# Editing a minibinder against superoxide dismutase

Superoxide dismutase target: MIDCCKITKKTKKCFRKSDKKIFSLPRRFTKKKCIEGSVKGFTMQSYCEPFKDCINQKGGNKFLKNTINAVCVLHYNNNNVTGTINFTQEKDKVKVSYNITGLKDGKHGFHVHEYGDLTDECNSACSHFNPDNTNHGGRNSKERHVGDLGNIISKKKLAKGYFYDKIISLDFFSKNCIIGRSIIIHDGEDDLGKGKGEKKEESLKTGNAGKRLACGVIGLKK

Starting minibinder: QAYSDEEFREALREYVREIEETLAQNGDPDPLARYLLRGLRLYLLVASPEQRPKARSIIRHAEEYLANPDRRRFRRIAEVLRRYA

Folding the sequences together gives this model.
Amino acid sequence: MIDCCKITKKTKKCFRKSDKKIFSLPRRFTKKKCIEGSVKGFTMQSYCEPFKDCINQKGGNKFLKNTINAVCVLHYNNNNVTGTINFTQEKDKVKVSYNITGLKDGKHGFHVHEYGDLTDECNSACSHFNPDNTNHGGRNSKERHVGDLGNIISKKKLAKGYFYDKIISLDFFSKNCIIGRSIIIHDGEDDLGKGKGEKKEESLKTGNAGKRLACGVIGLKK
Amino acid sequence: QAYSDEEFREALREYVREIEETLAQNGDPDPLARYLLRGLRLYLLVASPEQRPKARSIIRHAEEYLANPDRRRFRRIAEVLRRYA
Repeated sequence: MIDCCKITKKTKKCFRKSDKKIFSLPRRFTKKKCIEGSVKGFTMQSYCEPFKDCINQKGGNKFLKNTINAVCVLHYNNNNVTGTINFTQEKDKVKVSYNITGLKDGKHGFHVHEYGDLTDECNSACSHFNPDNTNHGGRNSKERHVGDLGNIISKKKLAKGYFYDKIISLDFFSKNCIIGRSIIIHDGEDDLGKGKGEKKEESLKTGNAGKRLACGVIGLKK
Repeated sequence: QAYSDEEFREALREYVREIEETLAQNGDPDPLARYLLRGLRLYLLVASPEQRPKARSIIRHAEEYLANPDRRRFRRIAEVLRRYA
């Protein structure tokens, strides 16, 4: 049986390599339309399911003339973790700069969660921001949540650094816009979707990163 | 400064295309309406006096759709977007 990513117009059935699920063809949307077309969001997930593995992650950014800035001040924490994350929209990417103190040494999961609702501490922020309904990954993974920013590293209780990301956006009208959502820092290391055995199911949802240690709302910055 | 008037109009034109595609494909309108509403609420923070009433008008139509979803109300959002695009 042919891989769904390798079908022709004559193909009647295919399998999705990642999970061996079998699909009947034709579908409402063509493979080309699912991969390259304007079908997006939950409609794409429902009608394009056979081609999920063929889809390259698309960035959420377009070229804007003006820089957009955002900031997250960590507020809800266990009293030992404080700091800020700054976001600068550059043409096709976002610069993420962080300066955080109080984290135990090692790697900590670092994610955008769907809501900036902190009424029940970090729990009301809900799940990773995942508008494309994909599996969890690392920042550089082919498949990831939009909110999957990998790990930050603390040494001597300081996590300070920066990275660029092409998937998240500060563009108000981008599906991937993170303004008004939240940052959550986890107690443990994010396994980047690579968990095995008993950890595999949770790895594809949260990366087994553990407790929500600190969080803050991502606000528009002057 | 976050959005020029032309950047706003281009965003509206992109949403018109997305809505028309969703209608043609008989797809789920709700995600598109929610993303548009969210974007417009953020845009109100920086919108010029000229654009602000337009953004509020589109917000009202998106809210009406989400409160009582149907195909006519979804199509109406595209009609309003085209007026201002």

All structures and binding outcomes here were computed from modelled interfaces rather than measured.

## The two binder helices

The first variant was E18D/L42E. Binder E18, in helix 1, lay against target K40, and L42, in helix 2, against target F172 and I179. What followed for predicted binding was severe impairment. The complex could not be modelled reliably, plausibly because a carboxylate is costly to bury among nonpolar side chains.

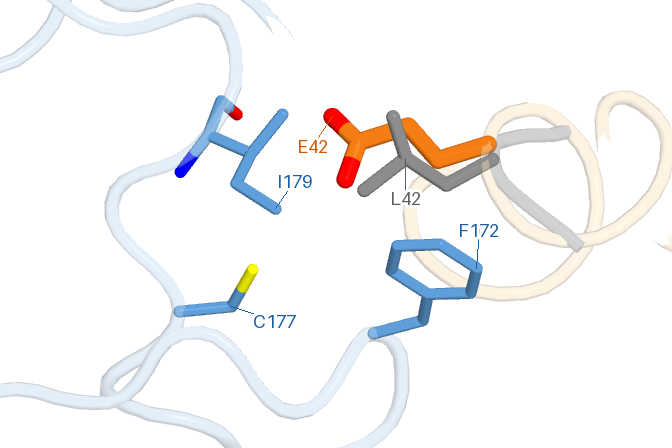
L42E overlaid on the earlier pose near target F172 and I179, with the old side chain gray, the new one orange and target residues blue. Dashes in these pictures mark polar contacts in a single prediction; the text goes by what most predictions agree on, which may be fewer bonds.

R38E/L45Y altered helix 2. R38 hydrogen-bonded to the target's I179 backbone and rested against the like-charged R181, while L45 grazed target L220. The short version: likely much worse binding. No dependable pose emerged, so offering R181 an opposite charge was not enough, at least alongside a bulkier residue 45.

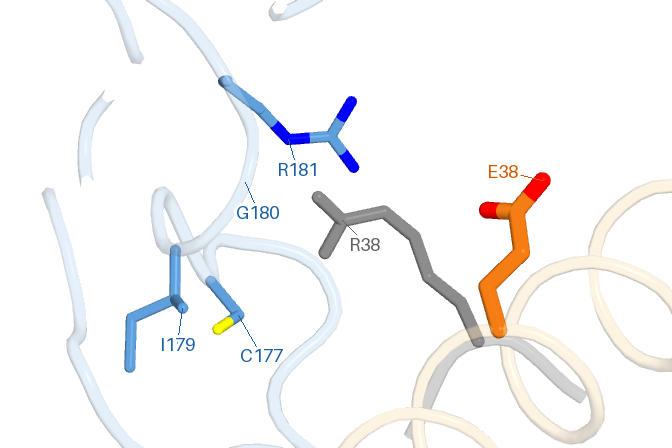
R38E overlaid on the earlier pose near target I179 and R181.

E18D/Y35L shortened the acid touching target K40 and replaced the helix 2 tyrosine touching target K175. It left predicted binding about unchanged, and the starting design remained the current lead. D18 had no lasting contact, while L35 still met K175. Neither the K40 contact nor the ring seemed essential, which pointed to L42E as the first variant's problem.

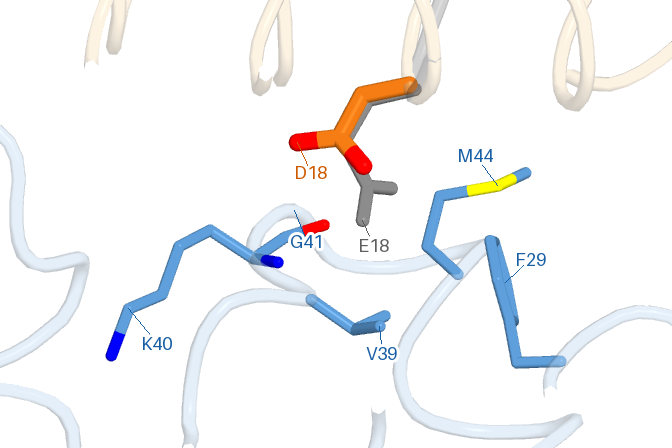
E18D near target K40, with the old binder overlaid on the new pose.

In E7Y/G39I, helix 1's E7 had touched target L64 and hydrogen-bonded to the K65 backbone, and helix 2's G39 had skimmed target F172 and F173. Against the current lead, the predicted outcome was a large loss, with no trustworthy pose. Isoleucine may have crowded the space glycine left, or tyrosine may have cost the hydrogen bond.

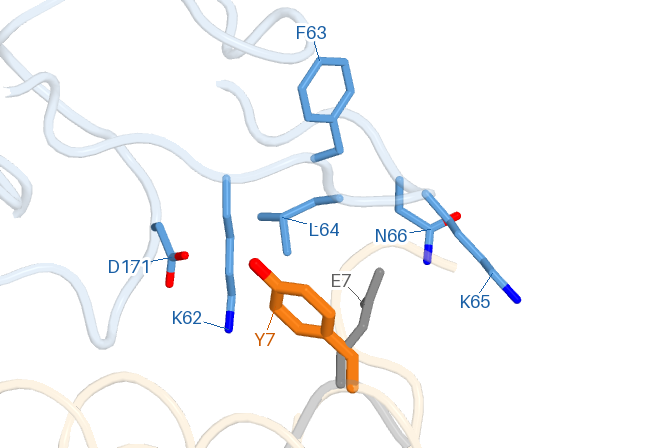
E7Y overlaid on the earlier pose near target L64 and K65.

## The N-terminal loop and the contacts around target F172

A2P/G27R changed two loop residues: A2 brushed target N66, and G27 had no regular partner. Predicted binding was enhanced, and both edits were carried into the current lead. P2 settled against target I68, while R27 remained unengaged. The binder repositioned, adding a hydrogen bond from Y3 to the target's F172 backbone but losing E14's salt bridge to target K62 and the contacts of Y15 (its hydrogen bond) and L40 with target F173. Proline may have stiffened the loop usefully, though neither edit was tested alone.

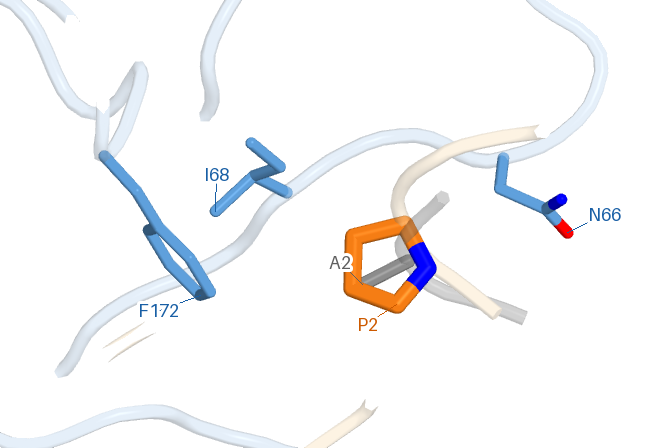
A2P near target N66, I68 and F172.

F8L/L42A trimmed helix 1's F8, then only just reaching target F173, and L42, which met target F172 and I179. In short, binding was likely much worse. No reliable complex was obtained; alanine was probably too small to cover that nonpolar patch.

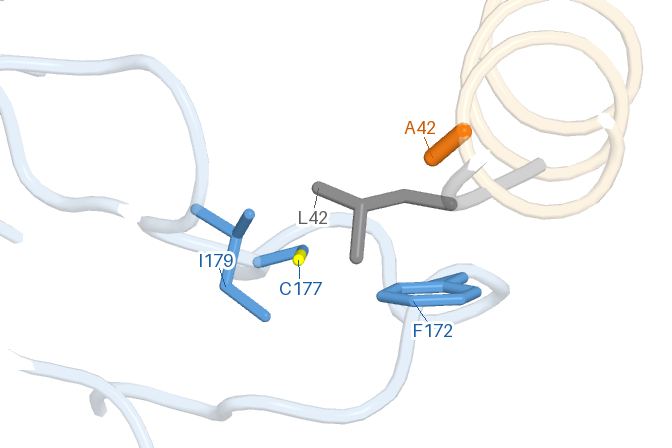
L42A near target F172 and I179.

L42S/V46L replaced the same leucine and enlarged V46, a marginal helix 2 neighbor of target F172. It greatly weakened predicted binding, leaving the pose uncertain. Extra bulk one turn away apparently could not make up for a small polar residue at 42.

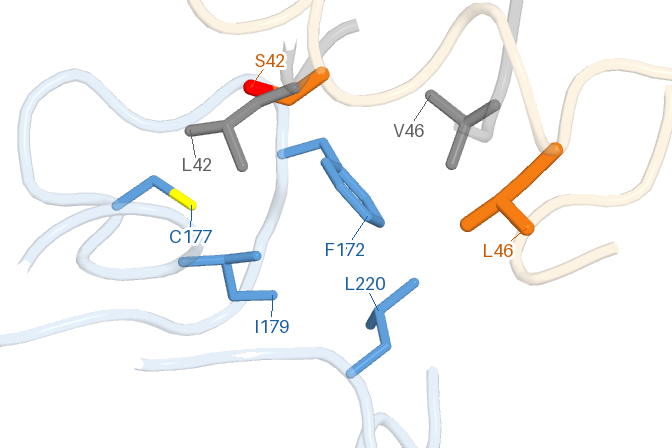
L42S and V46L near target F172, I179 and L220.

Y3E/R38M removed Y3, which touched target I68, F172 and F173 and hydrogen-bonded to D171 and the F172 backbone, along with R38's side chain beside target I179 and R181. The predicted outcome was a heavy loss, without a credible pose. Glutamate lacks the ring and might repel D171, though methionine's share was unknown.

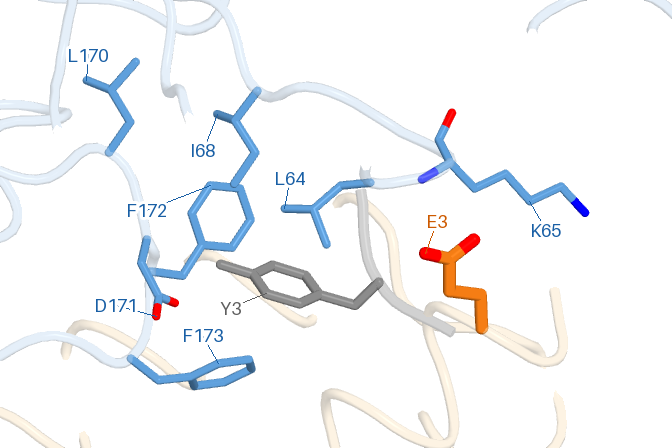
Y3E overlaid on the earlier pose near target D171, F172 and F173.

Y3F/A11V took the hydroxyl from that tyrosine and enlarged helix 1's A11, which sat against target F173. Predicted binding was impaired. In an adjusted pose, F3 touched target L64, F172 and F173, and both V11 and L40 met F173. Both of Y3's hydrogen bonds were gone, suggesting that the hydroxyl mattered, although valine may also have contributed.

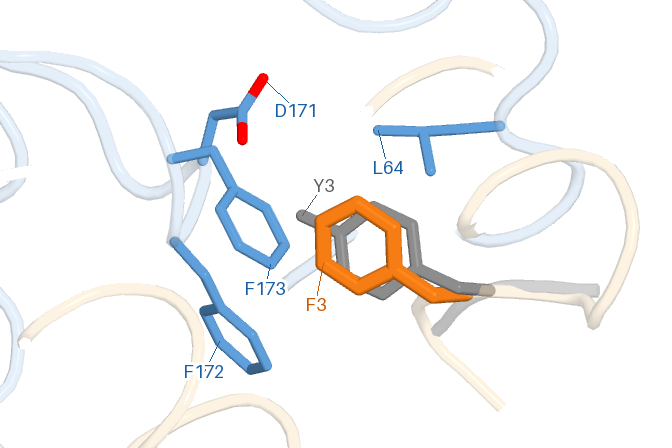
Y3F near target D171, F172 and F173, with the old binder overlaid on the new pose.

Q1T/L42F changed the unengaged first residue and the leucine against target F172 and I179. The short version: likely worse binding. F42 kept both partners, T1's backbone hydrogen-bonded to target N66, and a rearrangement restored Y15's bond to the target's F173 backbone. These contacts did not explain the decline; perhaps the ring fitted less well than leucine.

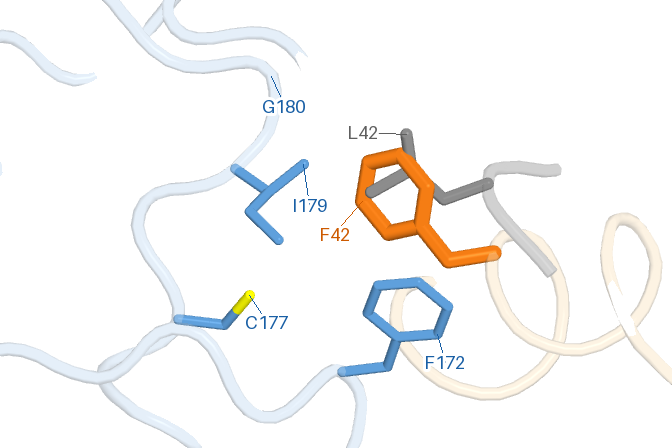
L42F near target F172 and I179.

Y3F/L42A combined two earlier edits, at the tyrosine bonded to target D171 and the leucine against target F172 and I179. It sharply weakened predicted binding, and no convincing pose was found. Both residues had bordered F172, so that contact was probably undermined from two sides.

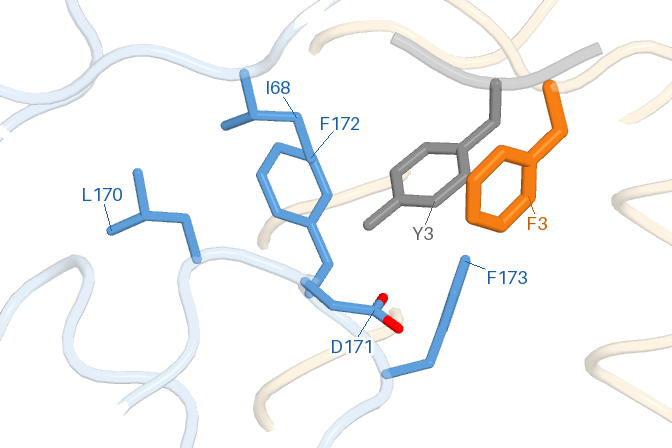
Y3F overlaid on the earlier pose near target D171 and F172.

## The target surface from F172 to R181

In Y35R/R38W, Y35 had rested on target S174 and K175, and R38 had bonded to the target's I179 backbone, close to R181. The predicted outcome was a gain, and both edits joined the current lead. R35 touched K175, while W38 kept the backbone hydrogen bond and lay against target G180 and R181. As the binder resettled, Y15's hydrogen bond and L40's contact with target F173 returned. Tryptophan plausibly supplied a donor and a broad face without charge repulsion, but its effect was not separated from R35's.

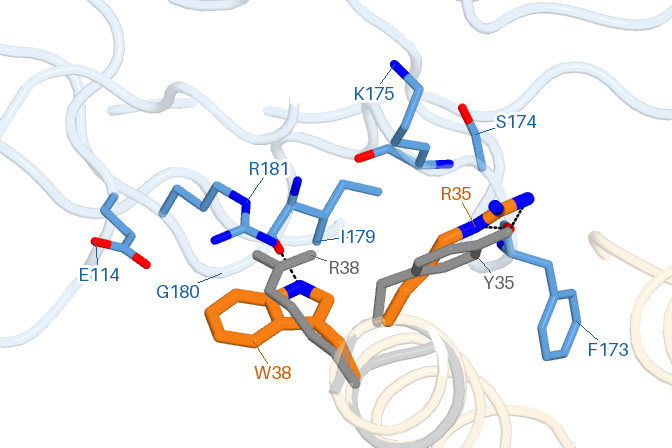
R38W and Y35R near target K175, I179, G180 and R181, with the old binder overlaid on the new pose.

A11V/L42S revisited the alanine against target F173 and the leucine against target F172 and I179. Predicted binding was badly impaired. S42 reached only F172, and the binder moved, bringing E7, E10 and V11 against target F63. The lead's contacts from Q1 to target N66, P2 to I68 and Y3 to the F172 backbone disappeared. The new contacts seemingly could not replace these and the hold on I179.

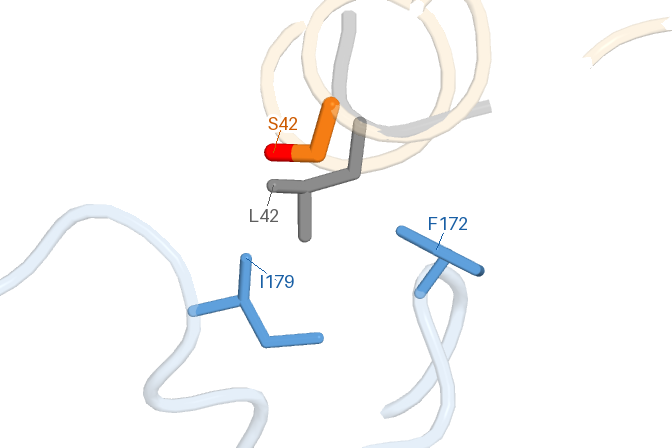
L42S near target F172 and I179, with the old binder overlaid on the new pose.

A11G/P31A removed the methyl group touching target F173 and a helix 2 proline with no consistent partner. In short, binding was likely far worse. G11 hardly reached F173, and A31 stayed unengaged. Y15's hydrogen bond and P2's I68 contact were lost, P2 took over the N66 bond from Q1, and Y43 and V46 met target F172. Glycine may have left a gap and loosened helix 1, though losing proline could also have mattered.

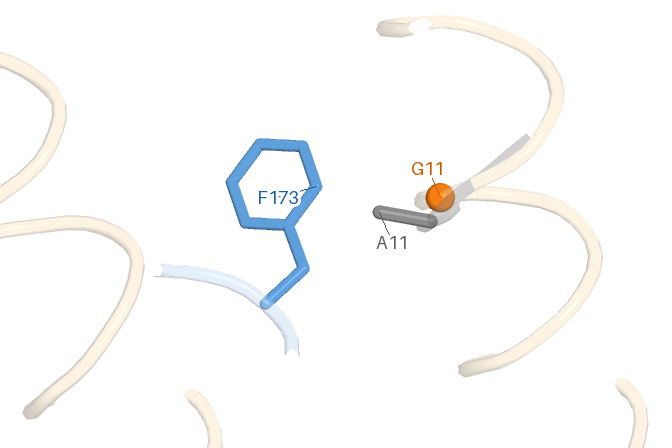
A11G near target F173, with the old binder overlaid on the new pose.

## Binder loops and neighboring helix contacts

Y3S/D28K replaced Y3, then touching target L64, F172 and F173 with both hydrogen bonds intact, and loop residue D28, which grazed target D53. It markedly weakened predicted binding. S3 only skimmed target N61, F63 and K65, K28 found no partner, and the displaced binder lost its Q1 and P2 contacts. A hydroxyl without the ring's reach apparently could not secure the loop.

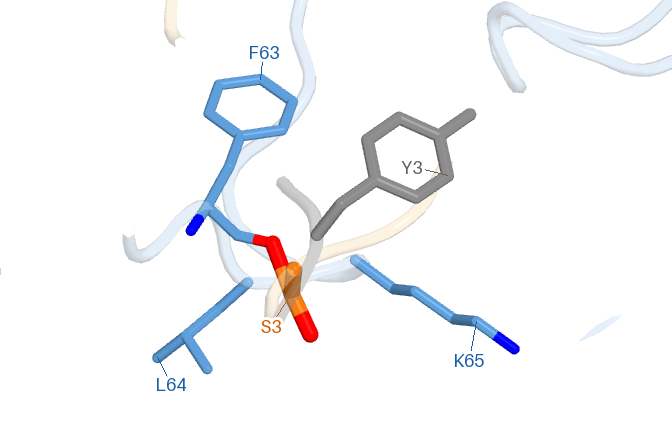
Y3S near target F63, L64 and K65, with the old binder overlaid on the new pose.

L42F/Y43K edited adjacent helix 2 residues, L42 against target F172 and I179, and Y43 against target F173. The predicted outcome was a large loss, with no reliable placement. L42F had accompanied a milder decline in an earlier lead, so a charge beside F173 probably added to the damage.

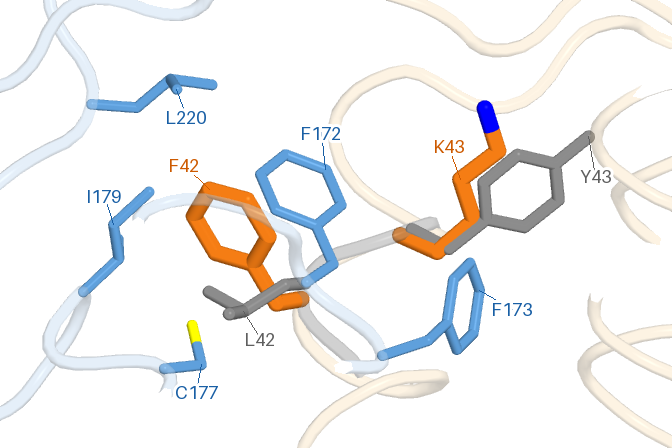
L42F and Y43K overlaid on the earlier pose near target F172, F173 and I179.

Q1L/E7P changed Q1, whose backbone bonded to target N66, and E7, which bonded to the target's K65 backbone. What followed for predicted binding was strong impairment. Neither new residue held a contact, and the binder moved, bringing L45 against target L220. Proline probably disturbed helix 1 as well as removing the hydrogen bond.

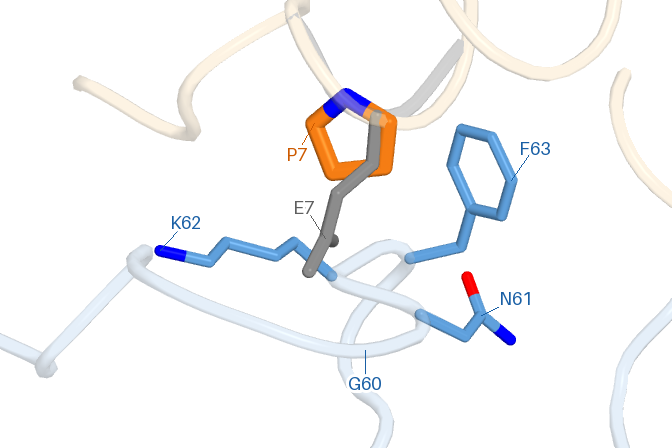
E7P near target N61, K62 and F63, with the old binder overlaid on the new pose.

## The resulting interface

The best design carried A2P/G27R/Y35R/R38W. It was predicted to bind far better than the start, with a confidently modelled interface.

Final sequence: QPYSDEEFREALREYVREIEETLAQNRDPDPLARRLLWGLRLYLLVASPEQRPKARSIIRHAEEYLANPDRRRFRRIAEVLRRYA

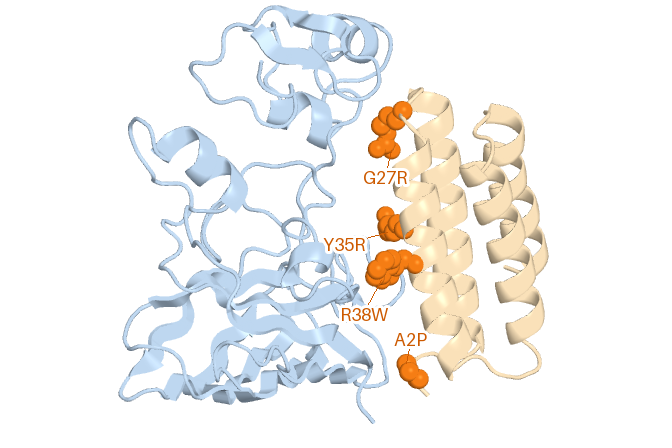
The final complex, with the target pale blue, the binder pale orange and side chains differing from the start as orange spheres.

The predictions favor a mostly nonpolar grip on the target's F172, F173 and I179, edged with hydrogen bonds. Binder F8, A11, Y15, L40 and Y43 surround F173, while L42 spans F172 and I179. Position 3 appears to need tyrosine, supplying both a ring and hydrogen bonds to target D171 and the F172 backbone. At the edges, the models favor P2 against target I68, E7 bonded to the K65 backbone, and W38 along I179 to R181. Position 35 looks permissive, since tyrosine, leucine and arginine all reached target K175.

Although edits always came in pairs, the predictions argue against small, polar or aromatic replacements for L42, anything tried in place of Y3, glycine or valine at 11, and proline or tyrosine at 7. Bulk at 39 and charge at 43 are also suspect.